The target is a bacterial helix-turn-helix domain protein.

Target sequence: MIQLDIVFGAPVRYIQSMAEEIKRLFTVNEACTYLSISRMSLYRMMERKEIAPVKIGNRTLFDKRDLDEFIEKAKK

Starting antibody Fv, with the heavy chain (HC) and light chain (LC) each numbered sequentially: VH: QVQLQQSGAELVRPGTSVKVSCKASGYNITTKSIQWIKQRPGQGLEWIGVIHPTWDFEDYNANFKGKATLTADKSSSIVYMQLSSLTSDDSAVYFCARSDGDDNFYLDYWGQGTTLTVSS VL: DVVMTQTPLSLPVSLGDQASISCSSSQSLEDDDGDNSLHWYLQKPGQSPKLLIYKASNRYSGVPDRFSGSGSGTYFTLKISRVEAEDLGVYFCSQDVDMPPTFGGGTKLEIK

Folding the sequences together gives this model.
Amino acid sequence: MIQLDIVFGAPVRYIQSMAEEIKRLFTVNEACTYLSISRMSLYRMMERKEIAPVKIGNRTLFDKRDLDEFIEKAKK
Amino acid sequence: QVQLQQSGAELVRPGTSVKVSCKASGYNITTKSIQWIKQRPGQGLEWIGVIHPTWDFEDYNANFKGKATLTADKSSSIVYMQLSSLTSDDSAVYFCARSDGDDNFYLDYWGQGTTLTVSS
Amino acid sequence: DVVMTQTPLSLPVSLGDQASISCSSSQSLEDDDGDNSLHWYLQKPGQSPKLLIYKASNRYSGVPDRFSGSGSGTYFTLKISRVEAEDLGVYFCSQDVDMPPTFGGGTKLEIK
């Protein structure tokens, strides 16, 4: 199955799709930009437990899948 | 029921460090962040920073980066603030205060304050 | 940083009077949720501050209904309908719409 996207110009779409899946972790500033919210609003979301950060070393990061899930909840 | 109990007054010399404690009781310390506030005599209130023990997350006022370090011991329900390279400008009363969990950053319970005097 | 300006600096009153304290900000305090992130605290002599009003107009639990907050955007007011002796002290407004959170300079409510 399966190669349909490749046949219909898929190299471009496939490459763009792969790039989106590769970027998983967002900094605080990147998450704010992605959600179009202030830094304080992101911190309020963390306090309300609406989003959980990922700690790698001393860095506070955000998983794109969690950001996308928040967006999906906001639609309904 | 909720109580934030801070460590006692400190009299210290310039150039030293001090560590102020804030012991939380009456709630689970991992559910809400703790903020630290500085009050100098005759002056207003200045925000130092925040620590959220659940996320191991800290953030600071730019004026206190390199001056203040916030840590938590979740097992003892204590948050600490260390102030380094003390000068007379650091003489103040320092408060810990709890963020409300529903709106995050307004401060619903405050510790009693810790007076720090830095004298040469 | 957001600058918070309180007026007056000192407010002498007689017990039973109405009191009004103002707080203005260098930028709008409306957050991304549409709430005004402006809060009021009272610091009585020798005590730590205590929360009175959050999000401009909401009384915190246990705060008497003689306290009311109003305003939006860049201008806010705290009113006390009938001042009692326990209301004396220094009132602070604060904002947390932008980092770092900042406080007004305080208003001392005192007896004439």
């Amino acid at each position: 199955m399966i190669q349909l996207d490749i046949v219909f110009g898929a190299p471009v779409r496939y490459i763009q799709s792969m790039a989106e899946e590769i970027k998983r972790l967002f900094t605080v500033n990147e998450a704010c930009t992605y959600l179009s919210i202030s830094r304080m609003s992101l911190y309020r979301m963390m306090e309300r437990k609406e989003i959980a950060p990922v700690k790698i070393g001393n860095r506070t990061l955000f998983d794109k899948r969690d950001l996308d899930e928040f967006i999906e909840k906001a639609k309904k | 029921q909720v109580q934030l109990q801070q460590s006692g007054a400190e009299l210290v010399r310039p150039g030293t460090s001090v560590k102020v404690s804030c012991k939380a009781s009456g709630y689970n310390i991992t559910t809400k962040s703790i903020q630290w506030i500085k009050q100098r005599p005759g002056q207003g209130l200045e925000w130092i920073g925040v620590i959220h023990p659940t996320w191991d997350f800290e953030d600071y006022n730019a004026n206190f980066k390199g001056k203040a370090t916030l840590t938590a011991d979740k097992s003892s329900s204590i948050v600490y603030m260390q102030l380094s390279s003390l000068t007379s400008d650091d003489s103040a009363v320092y408060f810990c205060a709890r963020s409300d969990g529903d709106d995050n950053f307004y401060l619903d319970y405050w510790g009693q304050g810790t007076t720090l005097t830095v004298s040469s | 940083d957001v600058v918070m300006t309180q007026t007056p600096l000192s407010l002498p009153v007689s017990l039973g009077d109405q009191a009004s304290i103002s707080c203005s900000s260098s930028q709008s305090l409306e957050d991304d949720d549409g709430d005004n992130s402006l809060h009021w605290y009272l610091q009585k002599p020798g005590q730590s501050p205590k929360l009175l009003i959050y999000k401009a107009s909401n009384r915190y639990s246990g705060v008497p209904d003689r306290f009311s907050g109003s305003g939006s955007g860049t201008y806010f007011t705290l009113k006390i309908s009938r001042v009692e002796a326990e209301d004396l002290g220094v009132y602070f407004c604060s904002q947390d719409v932008d980092m770092p959170p900042t406080f007004g300079g305080g208003t001392k409510l005192e007896i004439k």

All structures and effects on binding described here are computed by a model, not measured.

## Trial 1: Four light-chain aspartates

LC Asp32Thr, Asp33Thr, Asp96Gln and Asp98Phe are made together. LC Asp32 rests against target Ile37 and hydrogen-bonds to target Ser38 and Ser41. LC Asp33 and Asp96 form salt bridges with target Arg48 and Arg44, respectively, while LC Asp98 grazes target Met40.

The variant is predicted to bind worse, so the starting sequence remains the working design. The model cannot place the variant reliably. Removing so much negative charge opposite two arginines is a plausible cause, but no single edit can be blamed.

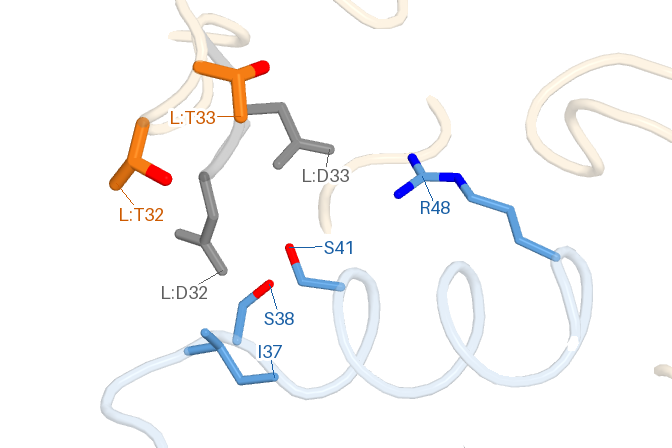
LC Asp32Thr and Asp33Thr, laid onto the earlier pose near target Ile37, Ser38, Ser41 and Arg48, with old side chains gray, new ones orange and target residues blue. In every panel, a dashed line is a polar contact in that particular model; a bond that most other predictions lack is treated as absent in the text.

## Trial 2: A longer acid in CDR-H3

HC Asp102Glu lengthens a residue that only brushes target Arg48.

Predicted binding is about the same, and the edit is not kept. Glutamate makes equally faint contact with that arginine, so the extra reach yields no salt bridge.

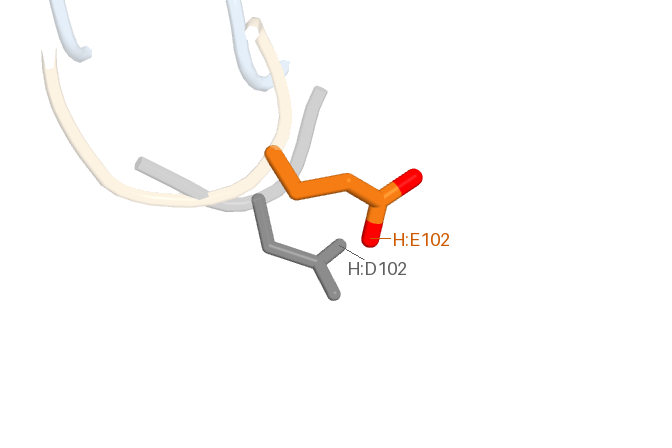
HC Asp102Glu, with no target residue near enough to be drawn.

## Trial 3: Tryptophan in CDR-L3

LC Asp98Trp puts a large aromatic ring where the aspartate skims target Met40.

The variant ranks about level with the working design and is set aside. Tryptophan still hardly reaches the methionine. Nearby, LC Ser37 loses its hydrogen bond to target Arg44, and LC Asp96 its packing against target Met40. The added bulk apparently finds little to rest on.

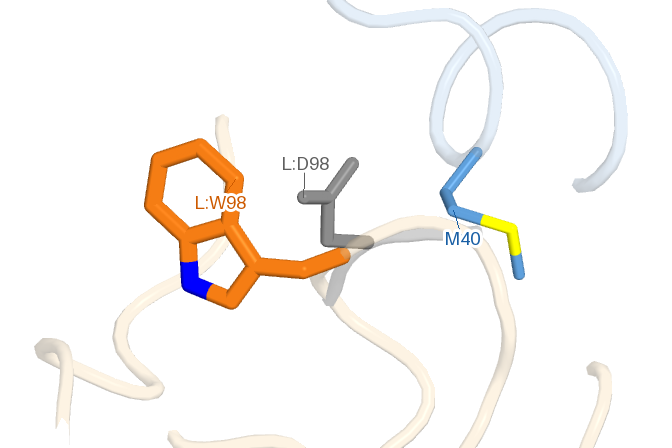
LC Asp98Trp beside target Met40.

## Trial 4: Histidine in CDR-H1

HC Lys32His replaces a lysine in marginal contact with target Glu47.

The edit is computed to be roughly neutral and is not adopted. Histidine stays just as peripheral, although HC Trp55 gains packing against target Lys49. The original lysine formed no salt bridge, which may explain why its charge is dispensable.

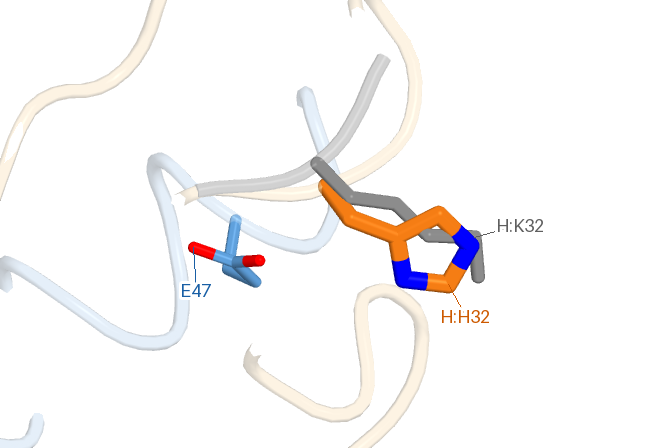
HC Lys32His beside target Glu47.

## Trial 5: Two residues on one patch

HC Phe105Tyr and LC Met99Val alter residues that both lie against target Met40 and Tyr43.

The pair is predicted to bind more tightly and enters the working design. Both new residues keep those contacts, and LC Val99 also meets target Arg39. Elsewhere, HC His52 gains a hydrogen bond to target Glu47, and LC Pro101 settles against target Met40. A compact valine and a retained aromatic ring may let the surfaces fit more closely, though their contributions cannot be separated.

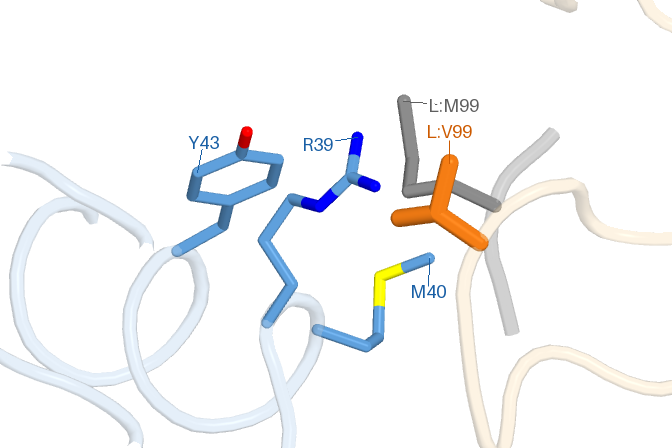
LC Met99Val with target Arg39, Met40 and Tyr43.

## Trial 6: Edits across three loops

HC His52Asp is combined with LC Asp31Ser, Val97Asn and Asp98Trp. HC His52 hydrogen-bonds to target Glu47, and LC Asp31 forms a salt bridge with target Arg44. LC Val97 and Asp98 lightly contact the region around target Ser38 and Met40.

This variant ranks far lower and is discarded. With no reliable pose, its new contacts are unknown. An acid facing target Glu47 could be repelled, and serine cannot keep the salt bridge, but neither effect is isolated.

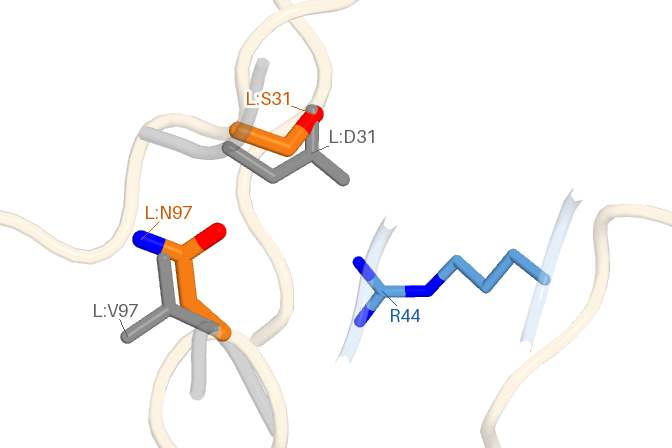
LC Val97Asn and Asp31Ser, laid onto the earlier pose near target Arg44.

## Trial 7: Glycine and an amide

HC His52Gly removes the side chain bonded to target Glu47. LC Asp32Asn neutralizes the one that engages target Ile37, Ser38 and Ser41.

Together they are predicted to bind far more weakly, and neither is kept. The model finds no dependable arrangement for the complex. Glycine may leave a gap and loosen CDR-H2, while an amide may accept the serines' hydrogen bonds less well than a carboxylate. Either edit or both could be responsible.

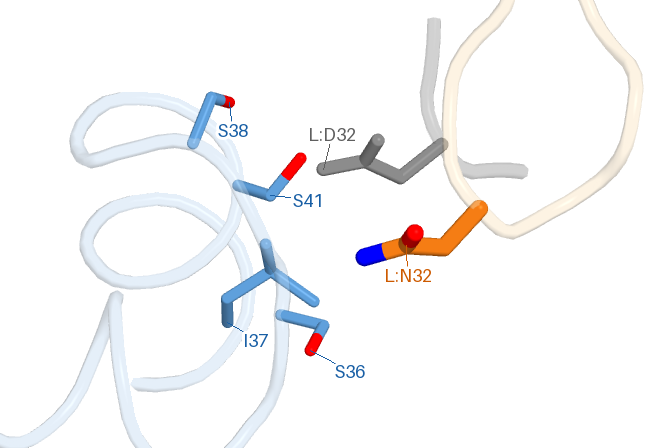
LC Asp32Asn with target Ser36, Ile37, Ser38 and Ser41.

## Trial 8: A longer acid in CDR-L1

LC Asp32Glu keeps the charge and adds a methylene. The aspartate fits against target Ile37 and Ser41, hydrogen-bonding to the side chains of target Ser38 and Ser41 and to the Ser38 backbone.

The edit is computed to be unfavorable, so aspartate stays. Glutamate keeps the bonds to the backbone and Ser41, but loses the packing and the bond to the Ser38 side chain. The salt bridge from LC Asp33 to target Arg48 also disappears. This site seems to depend on side-chain length, for which charge cannot compensate.

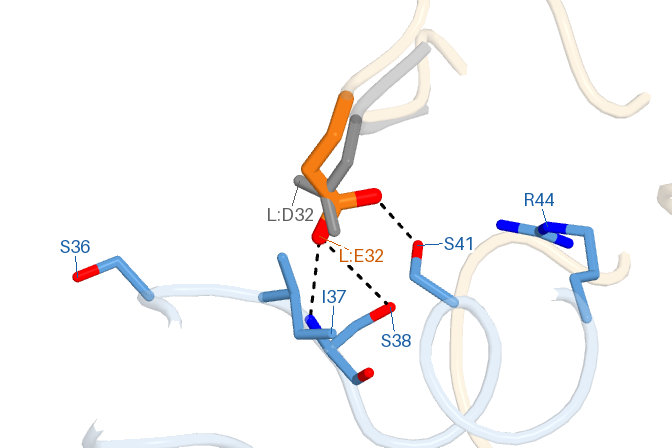
LC Asp32Glu with target Ile37, Ser38, Ser41 and Arg44.

## Trial 9: Two aromatic rings

HC Thr54Phe and LC Pro101Tyr both add bulk. The threonine just reaches target Lys49, and the proline sits against target Met40.

The variant is predicted to bind much worse and is dropped. No trustworthy pose is available to show why. The rings may crowd the interface, or losing proline may change the shape of CDR-L3.

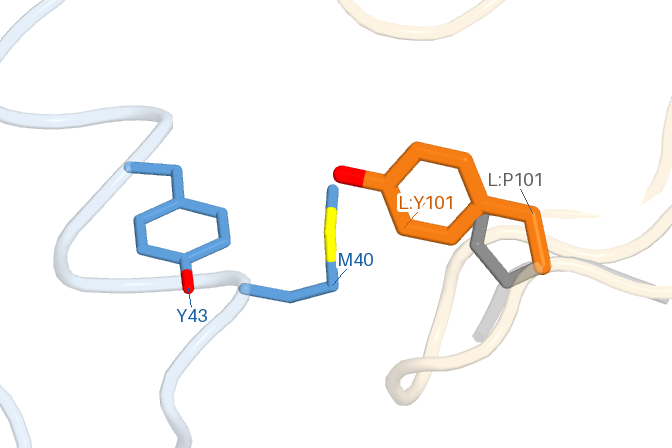
LC Pro101Tyr with target Met40 and Tyr43.

## Trial 10: Phenylalanine in CDR-H2

HC His52Phe exchanges the ring that hydrogen-bonds to target Glu47 for a nonpolar one.

The variant ranks far higher and becomes the working design. HC Phe52 packs against target Tyr43 and Glu47. Covering a tyrosine ring and the carbon portion of a glutamate probably repays the lost hydrogen bond, especially since phenylalanine sheds water more readily than histidine. A position facing a charged residue need not be polar.

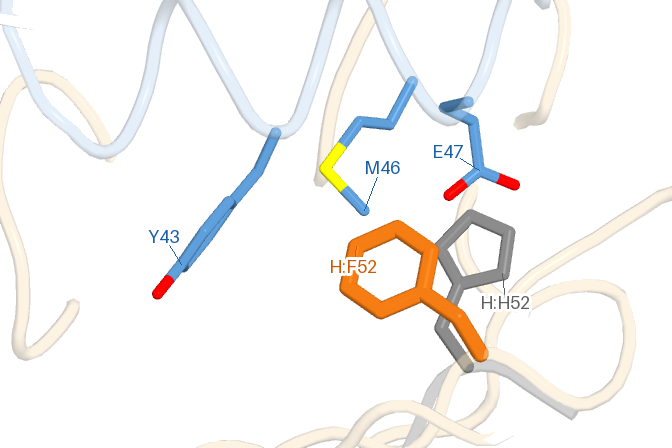
HC His52Phe with target Tyr43, Met46 and Glu47.

## Trial 11: Four positions at the rim

HC Thr31Asp, Lys32His and Thr54Lys accompany LC Val97Thr. The old HC residues make only glancing contact with target Glu47, Lys49 or both. LC Val97 is similarly loose against target Ser38, Met40 and Arg44.

The combination is predicted to bind better, and all four edits are carried forward. HC Asp31 and LC Thr97 hydrogen-bond through their backbones to target Lys49 and Ser38, respectively. HC Lys54 lies against target Lys49, while HC His32 remains marginal. HC Phe52 now also packs against target Met46, and LC Asp98 against target Ser38, though HC Tyr105 loses its packing with target Tyr43.

Backbone bonds suggest small shifts in how the loops sit. No edit can take sole credit, and HC Lys32His alone was neutral earlier.

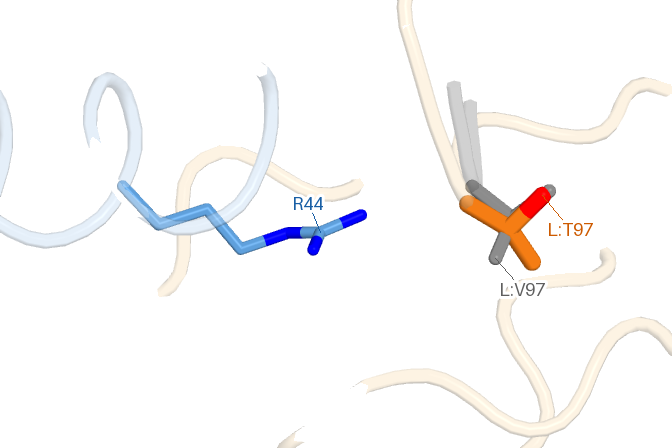
LC Val97Thr with target Arg44.

## Trial 12: Valine and asparagine

HC Ser99Val is paired with LC Asp96Asn. The serine scarcely contacts target Glu47, whereas the aspartate holds target Arg44 through a salt bridge and a backbone hydrogen bond.

The ranking hardly moves, and the working design stands. HC Val99 packs against target Glu47. LC Asn96 keeps the backbone bond, replaces the salt bridge with a hydrogen bond and contacts target Met40. These contacts may offset the lost charge, or the charge may matter little.

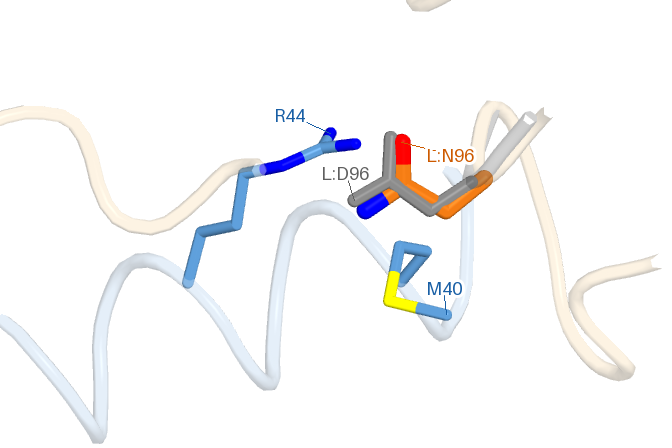
LC Asp96Asn with target Met40 and Arg44.

## Trial 13: The valine alone

HC Ser99Val now appears by itself, replacing the serine at the fringe of target Glu47.

Predicted binding is again essentially unchanged, and serine is retained. Valine makes the same packing contact with the glutamate, so an added contact does not guarantee a gain. This also suggests that LC Asp96Asn was close to neutral in the preceding pair.

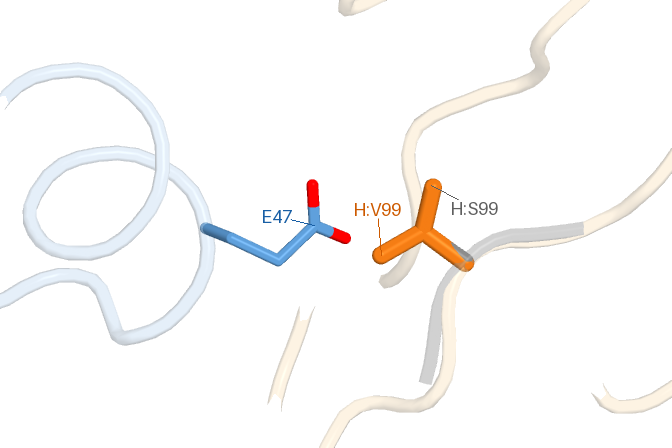
HC Ser99Val beside target Glu47.

## Trial 14: Two acids near arginines

HC Asp102Ser and LC Asp96Asn each remove a charge. In the working design, the HC Asp102 backbone hydrogen-bonds to target Arg48, and LC Asp96 has its salt bridge and backbone bond to target Arg44.

The pair is computed to make little difference and is not kept. HC Ser102 only grazes target Arg48, and LC Asn96 retains just its backbone bond. The HC Asn104 backbone gains a bond to target Arg44. That arginine also has LC Asp31 as a partner, which may cushion the loss.

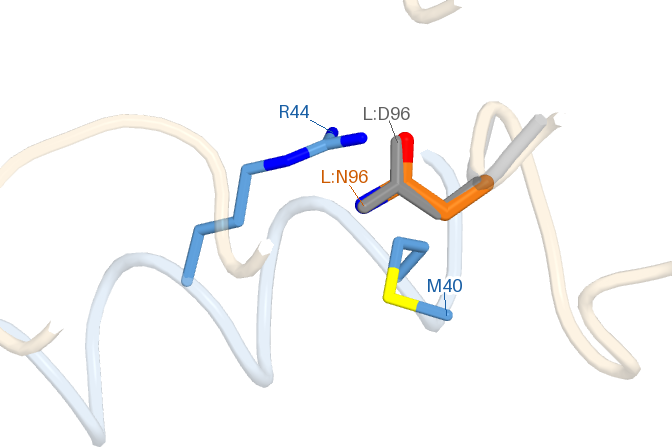
LC Asp96Asn beside target Met40 and Arg44.

## Trial 15: The serine alone

HC Asp102Ser by itself changes the residue whose backbone bonds to target Arg48.

It ranks about the same, leaving the working design as it is. The bond gives way to a faint contact. Since both glutamate and serine have been tolerated here, this side chain probably contributes little.

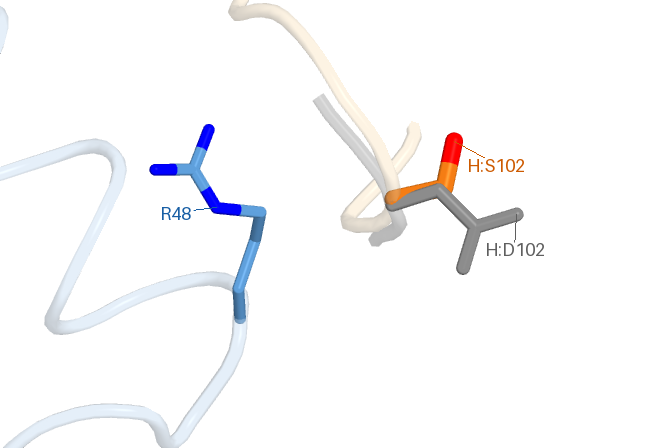
HC Asp102Ser beside target Arg48.

## Trial 16: Threonine in CDR-H2

HC Phe57Thr replaces a ring that spans target Val28, Tyr43, Met46 and Thr60.

The variant is predicted to bind more weakly, so phenylalanine stays. Threonine reaches only target Met46 and Thr60. HC Tyr105 regains target Tyr43, but LC Thr97 and Asp98 lose contacts around target Ser38 and Arg39. A small polar side chain probably cannot cover this broad, largely nonpolar patch.

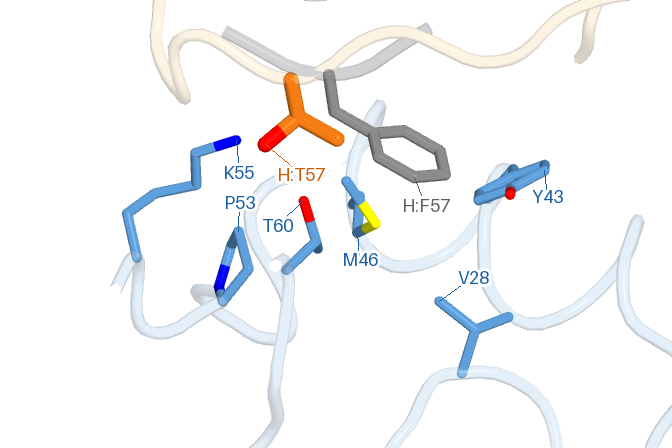
HC Phe57Thr with target Val28, Tyr43, Met46 and Thr60.

## Trial 17: Two heavy-chain threonines

HC Asn28Thr joins HC Phe57Thr. The asparagine has no consistent target contact, while the phenylalanine covers the patch just described.

This pair ranks far lower and is rejected. HC Thr28 makes no steady contact either. HC Thr57 again loses target Val28 and Tyr43, although it now hydrogen-bonds to target Thr60. LC Asp32 loses its packing with target Ile37, and LC Thr97 and Asp98 lose contacts with target Ser38. The missing ring is a likely contributor, but the contacts do not clearly explain the larger drop.

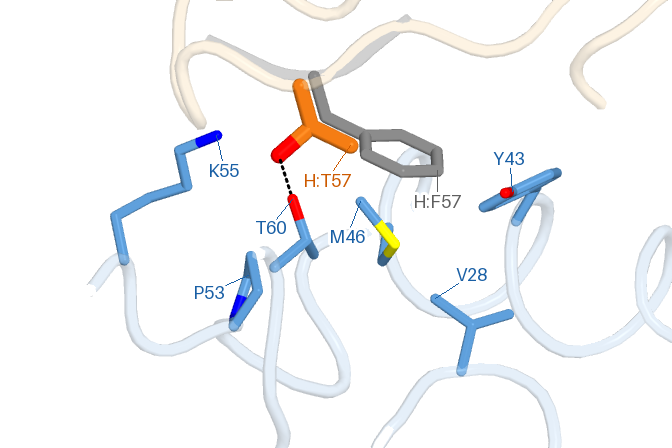
HC Phe57Thr in the paired variant, with target Val28, Tyr43, Met46 and Thr60.

## What the target wants

The best design overall is the working design from trial 11, predicted to bind far better than the start. It carries HC Thr31Asp, Lys32His, His52Phe, Thr54Lys and Phe105Tyr, with LC Val97Thr and Met99Val.

Final sequence: VH: QVQLQQSGAELVRPGTSVKVSCKASGYNITDHSIQWIKQRPGQGLEWIGVIFPKWDFEDYNANFKGKATLTADKSSSIVYMQLSSLTSDDSAVYFCARSDGDDNYYLDYWGQGTTLTVSS VL: DVVMTQTPLSLPVSLGDQASISCSSSQSLEDDDGDNSLHWYLQKPGQSPKLLIYKASNRYSGVPDRFSGSGSGTYFTLKISRVEAEDLGVYFCSQDTDVPPTFGGGTKLEIK

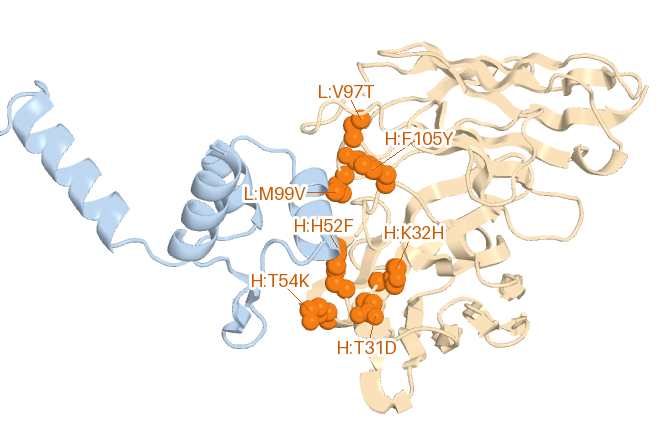
The final complex, with the target pale blue, the binder pale orange and side chains that differ from the start as orange spheres.

The predictions favor an aromatic CDR-H2 over target Tyr43 and Met46. Single edits support phenylalanine at HC 52 and 57. HC Trp55 packs alongside them, and HC Ser33 and Asp59 bond to target Glu47 and Arg39, respectively, though these three were never varied.

On the light chain, the predictions favor a short acid at LC 32, facing target Ser38 and Ser41. Acids at LC 31 and 33 pair with target Arg44 and Arg48, while compact LC Val99 and Pro101 cover target Met40, but support for these comes only from combined edits. The charges at LC 96 and HC 102 appear dispensable.

The edits to avoid, by these predictions, are shrinking HC Phe57 to threonine and lengthening LC Asp32. Combinations that strip several light-chain acids, put aspartate or glycine at HC 52, or add large rings at HC 54 and LC 101 are also computed to be unfavorable.